# Substitutions in an antibody Fv against a DUF493 domain-containing protein

The target was a DUF493 domain-containing protein from Acidobacteriota, and the sequence used may represent one domain of it.

Target sequence: MTTCPRPEQTFPQRVPFKIIGRGADMDPAAMAALIQTHLGPQPEADRAHGTAAKGAYTSYTFWVTLPHADAEAPLRAALQGLPGVVMQL

Starting Fv: VH: QVQLVQSGAEVKKPGASVKVSCKASGYTFTDSIINWVRQAPGQGLEWMGWIWIDYNFTDYAQKVQGRVTMTADTSTSTAYMDLRSLRSDDTAVYYCARDDFIGDTSFMDVWGQGTTVTVSS VL: DIVMTQTPLSLSVTPGQPASISCKSSQSVLSSDGKNYLYWYLQKPGQPPQLLIYEASNRFSGVPDRFSGSGSGTDFTLKISRVEAEDVGIYYCMQTAEIPETFGQGTKVEIK

Predicted starting complex, target first:
Amino acid sequence: MTTCPRPEQTFPQRVPFKIIGRGADMDPAAMAALIQTHLGPQPEADRAHGTAAKGAYTSYTFWVTLPHADAEAPLRAALQGLPGVVMQL
Amino acid sequence: QVQLVQSGAEVKKPGASVKVSCKASGYTFTDSIINWVRQAPGQGLEWMGWIWIDYNFTDYAQKVQGRVTMTADTSTSTAYMDLRSLRSDDTAVYYCARDDFIGDTSFMDVWGQGTTVTVSS
Amino acid sequence: DIVMTQTPLSLSVTPGQPASISCKSSQSVLSSDGKNYLYWYLQKPGQPPQLLIYEASNRFSGVPDRFSGSGSGTDFTLKISRVEAEDVGIYYCMQTAEIPETFGQGTKVEIK
């Protein structure tokens, strides 16, 4: 069976994480803390986050640097467990 | 080249249903929200609701809650708005509008051409 | 629901003259993130709305610099420094701070 090649198989890799949920219940500082716990300190340019709101919902965007392919799934699981988080991209 | 193309005009009787389609092209459909906005003749714009395509996650305006269902078919890149139990005051042009949420902003940047729905006895 | 109130509801402008449209919201549209979730749209005759200004003061791509938005919280203004014939239509302010998203009544701009 032929696997489809994926671009950006090289690491470390900078990717955007979009975390969406109820704005009143979420805390972006808690998200940043989880990122640092799982991935270590992030570059200074990536310590800020983007924000967009739509009604009761807020989207936070963190650019993260993944050191290897296995780093993403545990971090996304931890982020999903934070208060107010509904979905991720 | 981003485009939203809507289905054609509809004439309906009170009590019927209408399903308007909105076919997207030129971007990644699953990364967006589709809003539905209507405009009665000679009136202003009225937001009806939105659907987050990838998660089938919806919010509806209270005025239409219970009568509207917004869905999407990702295999055809098409969003749908189904409005039931039609009344004469549902006569309007119905627009779909993309919200590009991925870019750290939220705004309706691309609109469909509109679909006229006329509800008359 | 946040009520959006536009004034005036109608404007007749001599070509090349400025125009100014006020939008007031019944509740603040300024979020804790520091953004005003306030937008300006133009609906030209026979066309769908098109975005002019997002987040109170940012011009959308391709919008001429004669359009400017200002304000914060509950009071917002759209200015057109020199009105041109192509600017004819109905201008709407709109908020996305709360569901339902709401539009102002519209301001019809005409050339006299």

The site lay mostly on strands, covering K18 to I20, A52 to K54, Y57 to Y60, V86, M87 and L89, with G55 and A56 in a loop. Binder residues are marked heavy or light, and unmarked residues belong to the target. Numbering is sequential along each chain and follows no antibody scheme.

In the starting design, heavy I33, heavy N35, heavy W50, heavy D99 and light E101 surrounded K54. Aromatic side chains of CDR-H2 lay against I20, Y57, V86 and M87, while CDR-H3 reached K18, A52, S59 and T61.

Each round made one substitution in the incumbent, the best design up to that point. All structures and changes in binding were predicted computationally, and none was confirmed by measurement.

## Heavy F101L

From what the model said, heavy F101L likely enhanced binding greatly, and the variant became the incumbent. The CDR-H3 phenylalanine had rested against A52 and S59, whereas leucine kept only A52, and the pose shifted. Heavy I102 lost its packing and backbone hydrogen bond with K18, and heavy D104 lost its hydrogen bond to T61. In exchange, heavy W52 gained contact with A52, A53 and K54. The smaller side chain may have let the tryptophan settle along this strand, a gain that apparently outweighed the losses.

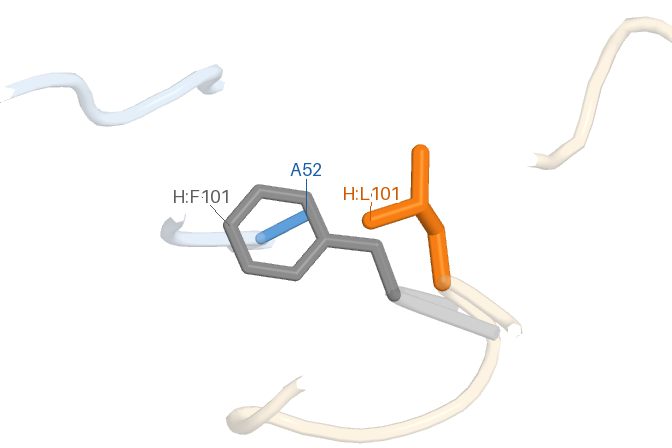
Heavy F101L beside A52, with the old binder laid onto the new pose, the old side chain in gray, the new one in orange and the target residue in blue. Only one of the repeated predictions is pictured each time, with dashes for its possible hydrogen bonds; the discussion ignores those that don't recur across predictions.

## Heavy N35Q

When introduced into this binder, heavy N35Q was predicted to impair binding, and it was dropped. The CDR-H1 asparagine had formed a hydrogen bond with K54, but glutamine only grazed that lysine. Both carry an amide, so the extra methylene probably put the group out of position.

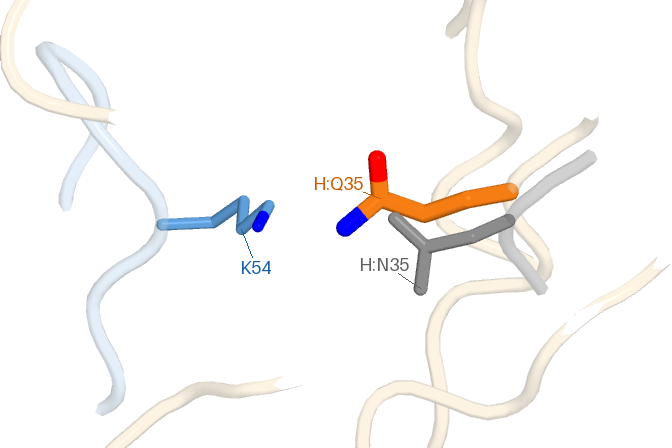
Heavy N35Q beside K54.

## Heavy S106Y

Heavy S106Y was predicted to make the Fv a much looser binder than the incumbent, so serine stayed. This CDR-H3 serine had made a hydrogen bond to the backbone of A53. Tyrosine found no lasting contact, and the bond between heavy N35 and K54 disappeared too. A bulky ring probably could not place its hydroxyl where serine had, and may have disturbed the fit around the neighbouring lysine.

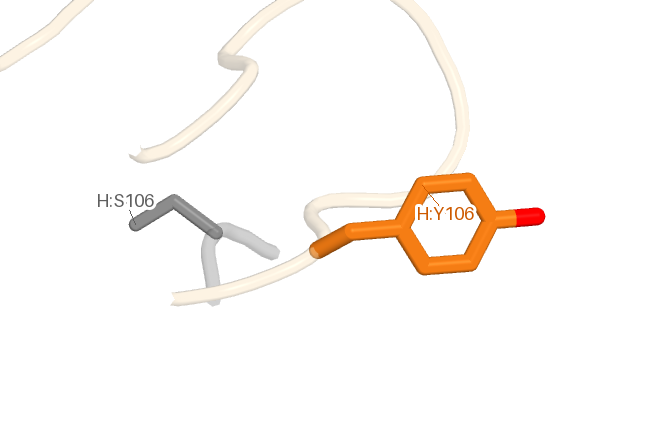
Heavy S106Y, with the old binder laid onto the new pose and no target residue near enough to draw.

## Heavy D54S

The computed affinity of the heavy D54S variant came out far behind the incumbent's, and aspartate was retained. From CDR-H2, it had formed a salt bridge with K18 and touched L89. With serine, the Fv could not be placed reliably on the target. Serine is shorter and uncharged, so loss of the pairing with K18 was a plausible cause.

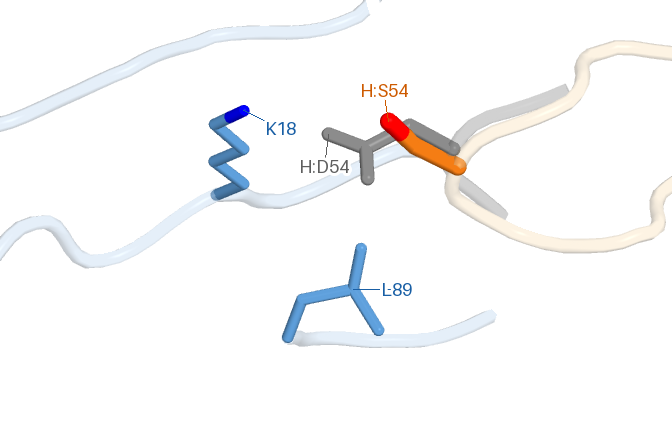
Heavy D54S near K18 and L89, with the variant laid onto the earlier design's pose.

## Heavy I33Y

According to the model, heavy I33Y likely diminished binding sharply, and the incumbent stood. The CDR-H1 isoleucine had leaned against K54, and the tyrosine variant yielded no trustworthy binding geometry. An aliphatic side chain suits the hydrocarbon stem of a lysine, while a large ring may have crowded the other residues gathered there.

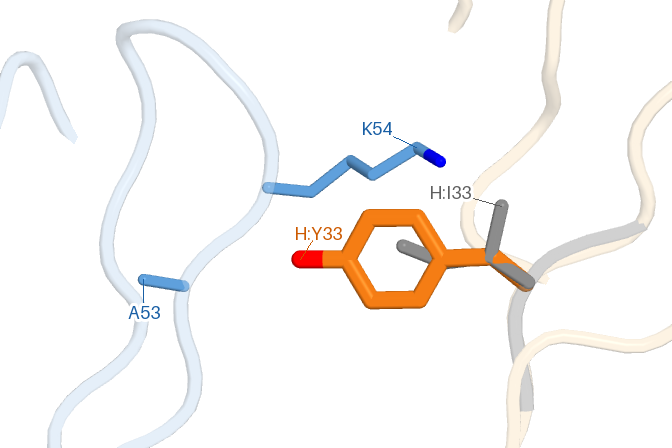
Heavy I33Y near A53 and K54, with the variant laid onto the earlier design's pose.

## Heavy L101P

Once introduced, heavy L101P severely impaired predicted binding and was discarded. Leucine had been in contact with A52, whereas the proline variant's position on the target was uncertain. Proline restricts the backbone and lacks an amide hydrogen, so it may have reshaped CDR-H3 as well as shortening the side chain's reach.

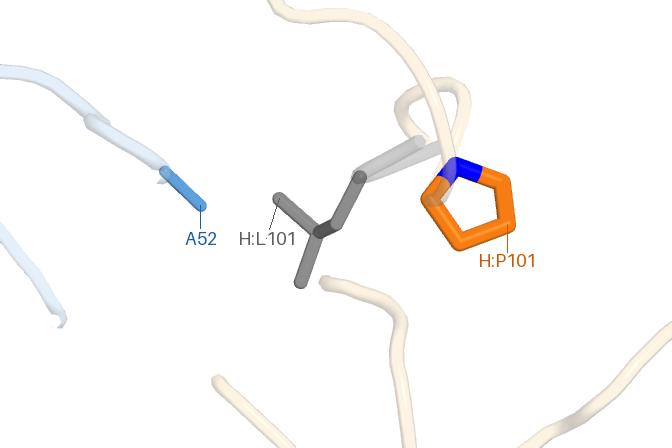
Heavy L101P near A52, with the variant laid onto the earlier design's pose.

## Heavy Y55F

Heavy Y55F was expected to make the Fv a looser binder, and it was not kept. The CDR-H2 tyrosine had nestled among K18, I19, I20, S59, M87 and L89, with hydrogen bonds to S59 and the backbone of I19. Phenylalanine preserved that packing but lost both bonds, and heavy F57 lost contact with M87. Since the two side chains differ only by a hydroxyl, the result suggested that this group helped anchor the ring.

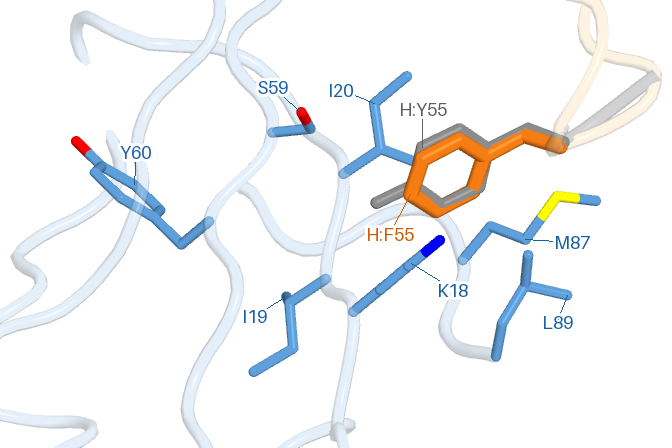
Heavy Y55F among K18, I19, I20, S59, Y60, M87 and L89.

## Heavy L101V

Set against the incumbent, the heavy L101V variant came out far behind in predicted affinity, and leucine remained. Where leucine had met A52, valine gave no dependable model of the complex. Valine is also hydrophobic, but it is shorter and branches next to the backbone, which may have spoiled its reach or the loop's shape. The earlier gain at this position was evidently not just a matter of smaller size.

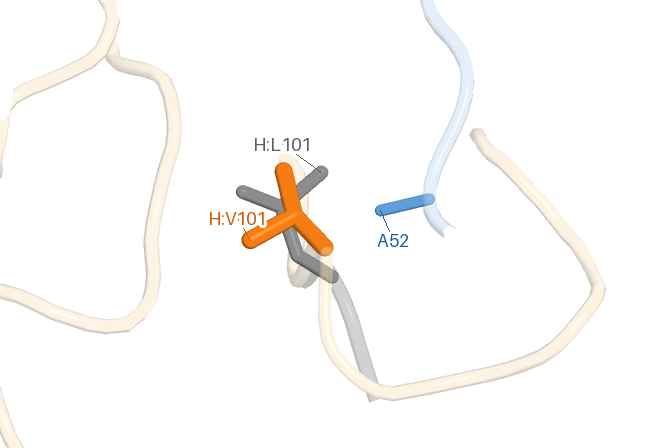
Heavy L101V near A52, with the variant laid onto the earlier design's pose.

## Heavy Y55P

The model indicated that heavy Y55P likely diminished binding greatly, so tyrosine stayed. Its broad packing and its bonds to I19 and S59 gave way to a complex with no well-defined arrangement. Proline supplies neither the aromatic ring nor the hydroxyl, and it may also have distorted CDR-H2.

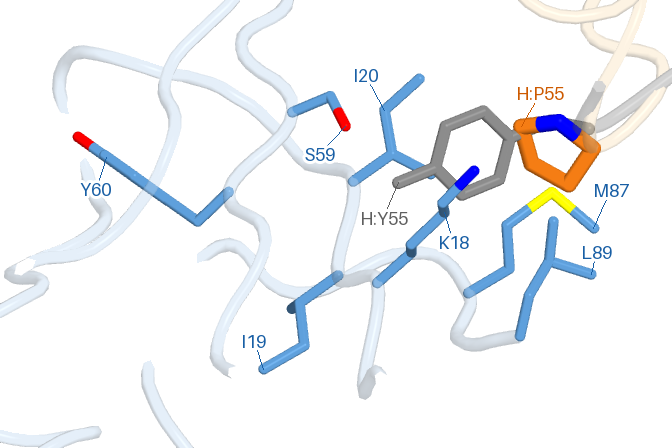
Heavy Y55P near K18, I19, I20, S59, Y60, M87 and L89, with the variant laid onto the earlier design's pose.

## Heavy D104G

In this binder, heavy D104G improved predicted binding and was carried forward alongside heavy F101L. The CDR-H3 aspartate had paired with K18 in the starting design, but in the incumbent it only brushed T51. Glycine made similarly faint contact with T51, A52 and A53. These contacts did little to explain the gain, although shedding an unpaired charge or freeing the backbone may have helped.

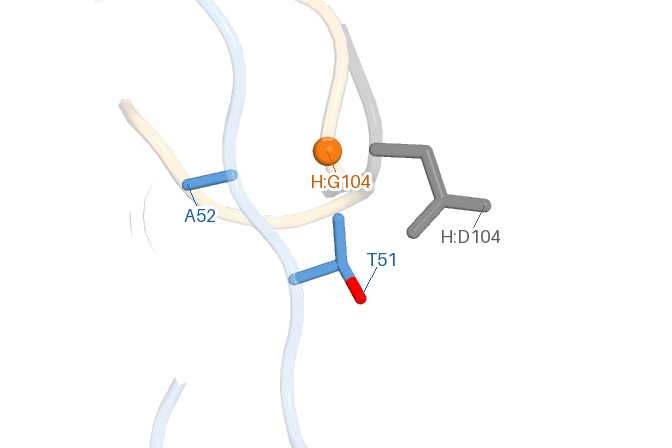
Heavy D104G beside T51 and A52.

## Heavy I33V

Relative to the new incumbent, heavy I33V gave a looser binder in the model and was set aside. Both isoleucine and valine lay against K54, so no lost contact accounted for the result. Valine may have filled the space less completely. Taken with the tyrosine variant, this suggested a narrow size preference.

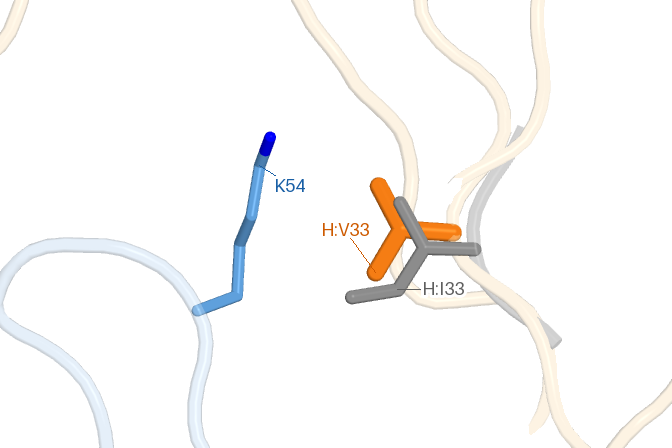
Heavy I33V beside K54.

## Light D33K

The predicted affinity of the light D33K variant came out behind, leaving the incumbent unchanged. Neither aspartate nor lysine at this CDR-L1 position held a steady contact with the target, so the contacts offered no explanation. The charge reversal could have affected the loop itself or longer-range attraction to a site containing K18 and K54.

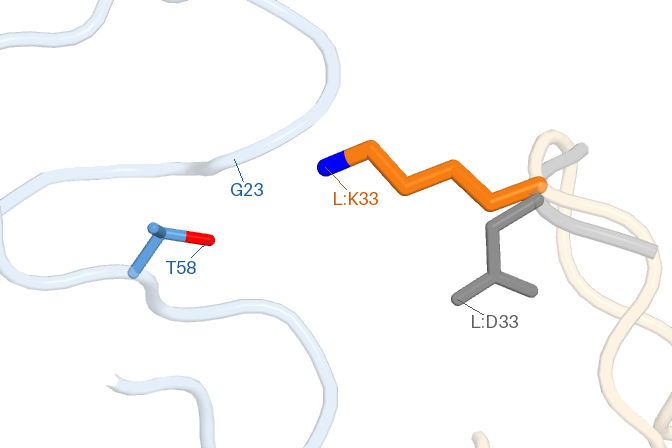
Light D33K with G23 and T58, the old binder laid onto the new pose.

## Heavy D100K

By the model's account, heavy D100K likely diminished binding, and it was not adopted. This CDR-H3 position had no persistent target contact before or after, leaving the cause unclear. As in the previous round, replacing an acid with lysine may have been unfavorable near the target's own lysines.

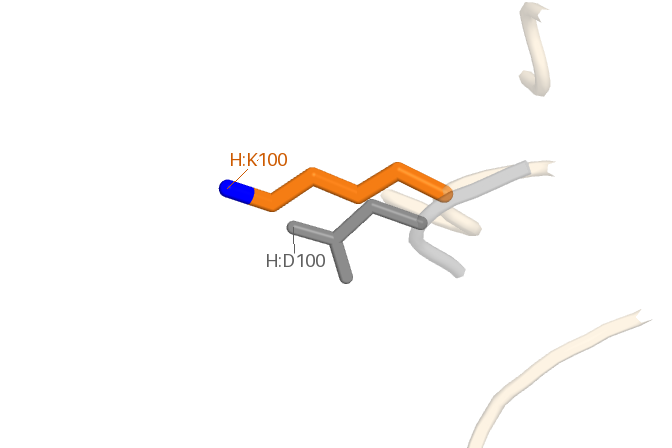
Heavy D100K, with no target residue near enough to draw.

## Light I99P

When introduced, light I99P improved modelled binding and joined heavy F101L + heavy D104G in the incumbent. The CDR-L3 isoleucine had touched G55 in the starting design but by now had no stable contact. Proline sat against both G55 and A56. Its compact ring probably suited a loop whose small residues allow close approach, and it may also have steadied CDR-L3.

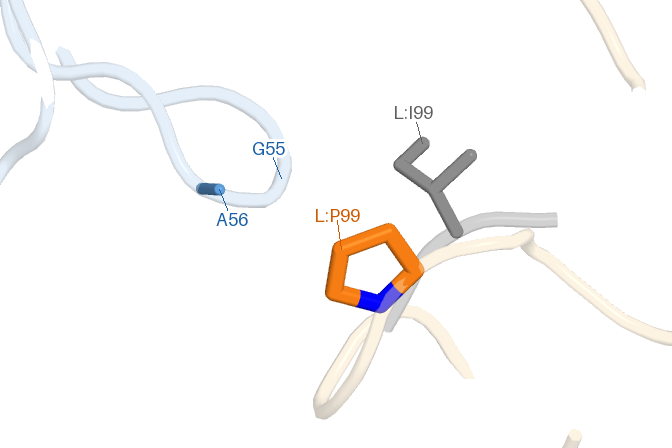
Light I99P beside G55 and A56.

## Heavy Y55L

Heavy Y55L was predicted to make a far looser binder than the incumbent and was dropped. Tyrosine had still held its hydrogen bonds and its packing across the strands, but no reliable pose emerged with leucine. Hydrophobicity alone seemed insufficient. Across the variants here, removing the hydroxyl was costly, and removing the aromatic ring as well appeared costlier.

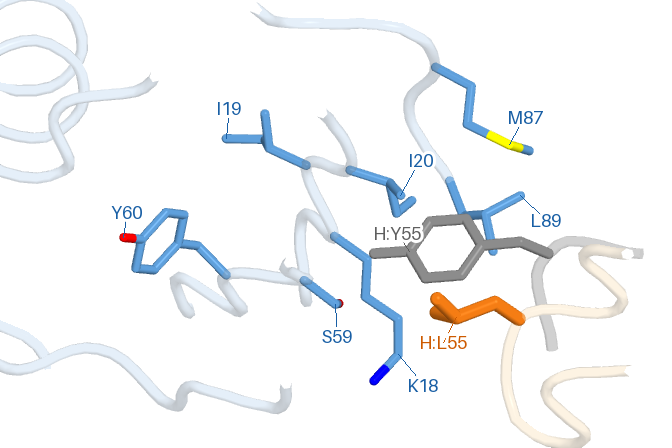
Heavy Y55L with K18, I19, I20, S59, Y60, M87 and L89.

## Light E101T

In computed affinity, the light E101T variant fell far behind the incumbent, so glutamate stayed. This CDR-L3 residue had formed a salt bridge with K54, and the threonine variant could not be positioned with confidence. Threonine lacks both the charge and the reach, and the remaining acid at K54, heavy D99, apparently could not compensate.

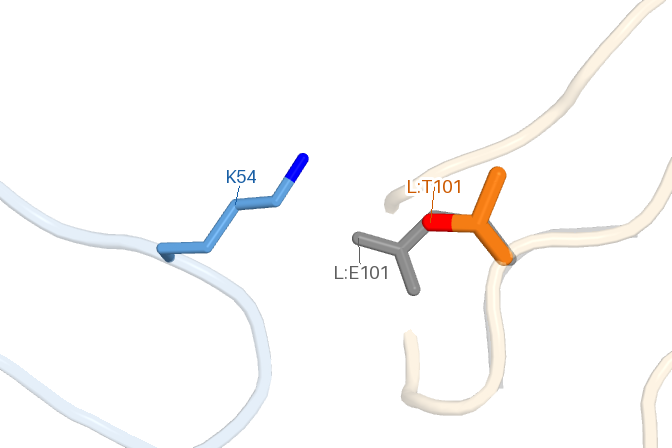
Light E101T near K54, with the variant laid onto the earlier design's pose.

## Heavy W52F

From the model's results, heavy W52F likely diminished binding greatly, and tryptophan was retained. This CDR-H2 residue had spanned I20, A52, A53, K54, Y57 and S59, while phenylalanine left the binding mode unresolved. A single ring was probably too small to bridge the strands as the indole had.

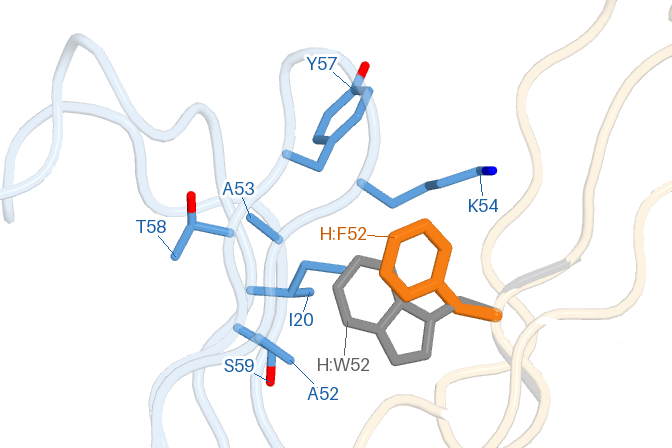
Heavy W52F near I20, A52, A53, K54, Y57, T58 and S59, with the variant laid onto the earlier design's pose.

## Heavy F101L + heavy D104G + light I99P

The best design overall carried heavy F101L + heavy D104G + light I99P. It was predicted to bind far better than the starting Fv, with moderate confidence in the modelled interface.

Final Fv: VH: QVQLVQSGAEVKKPGASVKVSCKASGYTFTDSIINWVRQAPGQGLEWMGWIWIDYNFTDYAQKVQGRVTMTADTSTSTAYMDLRSLRSDDTAVYYCARDDLIGGTSFMDVWGQGTTVTVSS VL: DIVMTQTPLSLSVTPGQPASISCKSSQSVLSSDGKNYLYWYLQKPGQPPQLLIYEASNRFSGVPDRFSGSGSGTDFTLKISRVEAEDVGIYYCMQTAEPPETFGQGTKVEIK

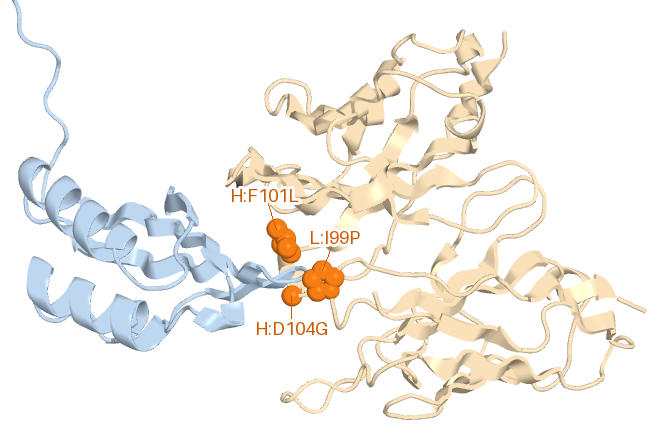
The whole final complex, with the target in pale blue, the binder in pale orange and the side chains that differ from the start as orange spheres.

## What the predictions favored

The predictions favored a binder that enclosed K54. Heavy D99 and light E101 supplied acids, heavy N35 a short amide, and heavy I33, heavy W50 and heavy W52 the packing. On the adjoining strands, CDR-H2 carried the interface through the broad indole of heavy W52, the charge of heavy D54 opposite K18, and both the ring and hydroxyl of heavy Y55. Heavy F57 added hydrophobic contact, though it was never varied, nor were heavy W50 and heavy D99.

Around that core, the model preferred leucine at heavy 101, glycine at heavy 104 and proline at light 99, facing G55 and A56. It disfavored resizing the residues around K54, removing the tested salt bridges, trimming the CDR-H2 aromatics, adding bulk at heavy 106, and placing proline at heavy 55 or heavy 101. Swapping an acid for lysine at light 33 or heavy 100 was also predicted to weaken binding, even without steady target contact.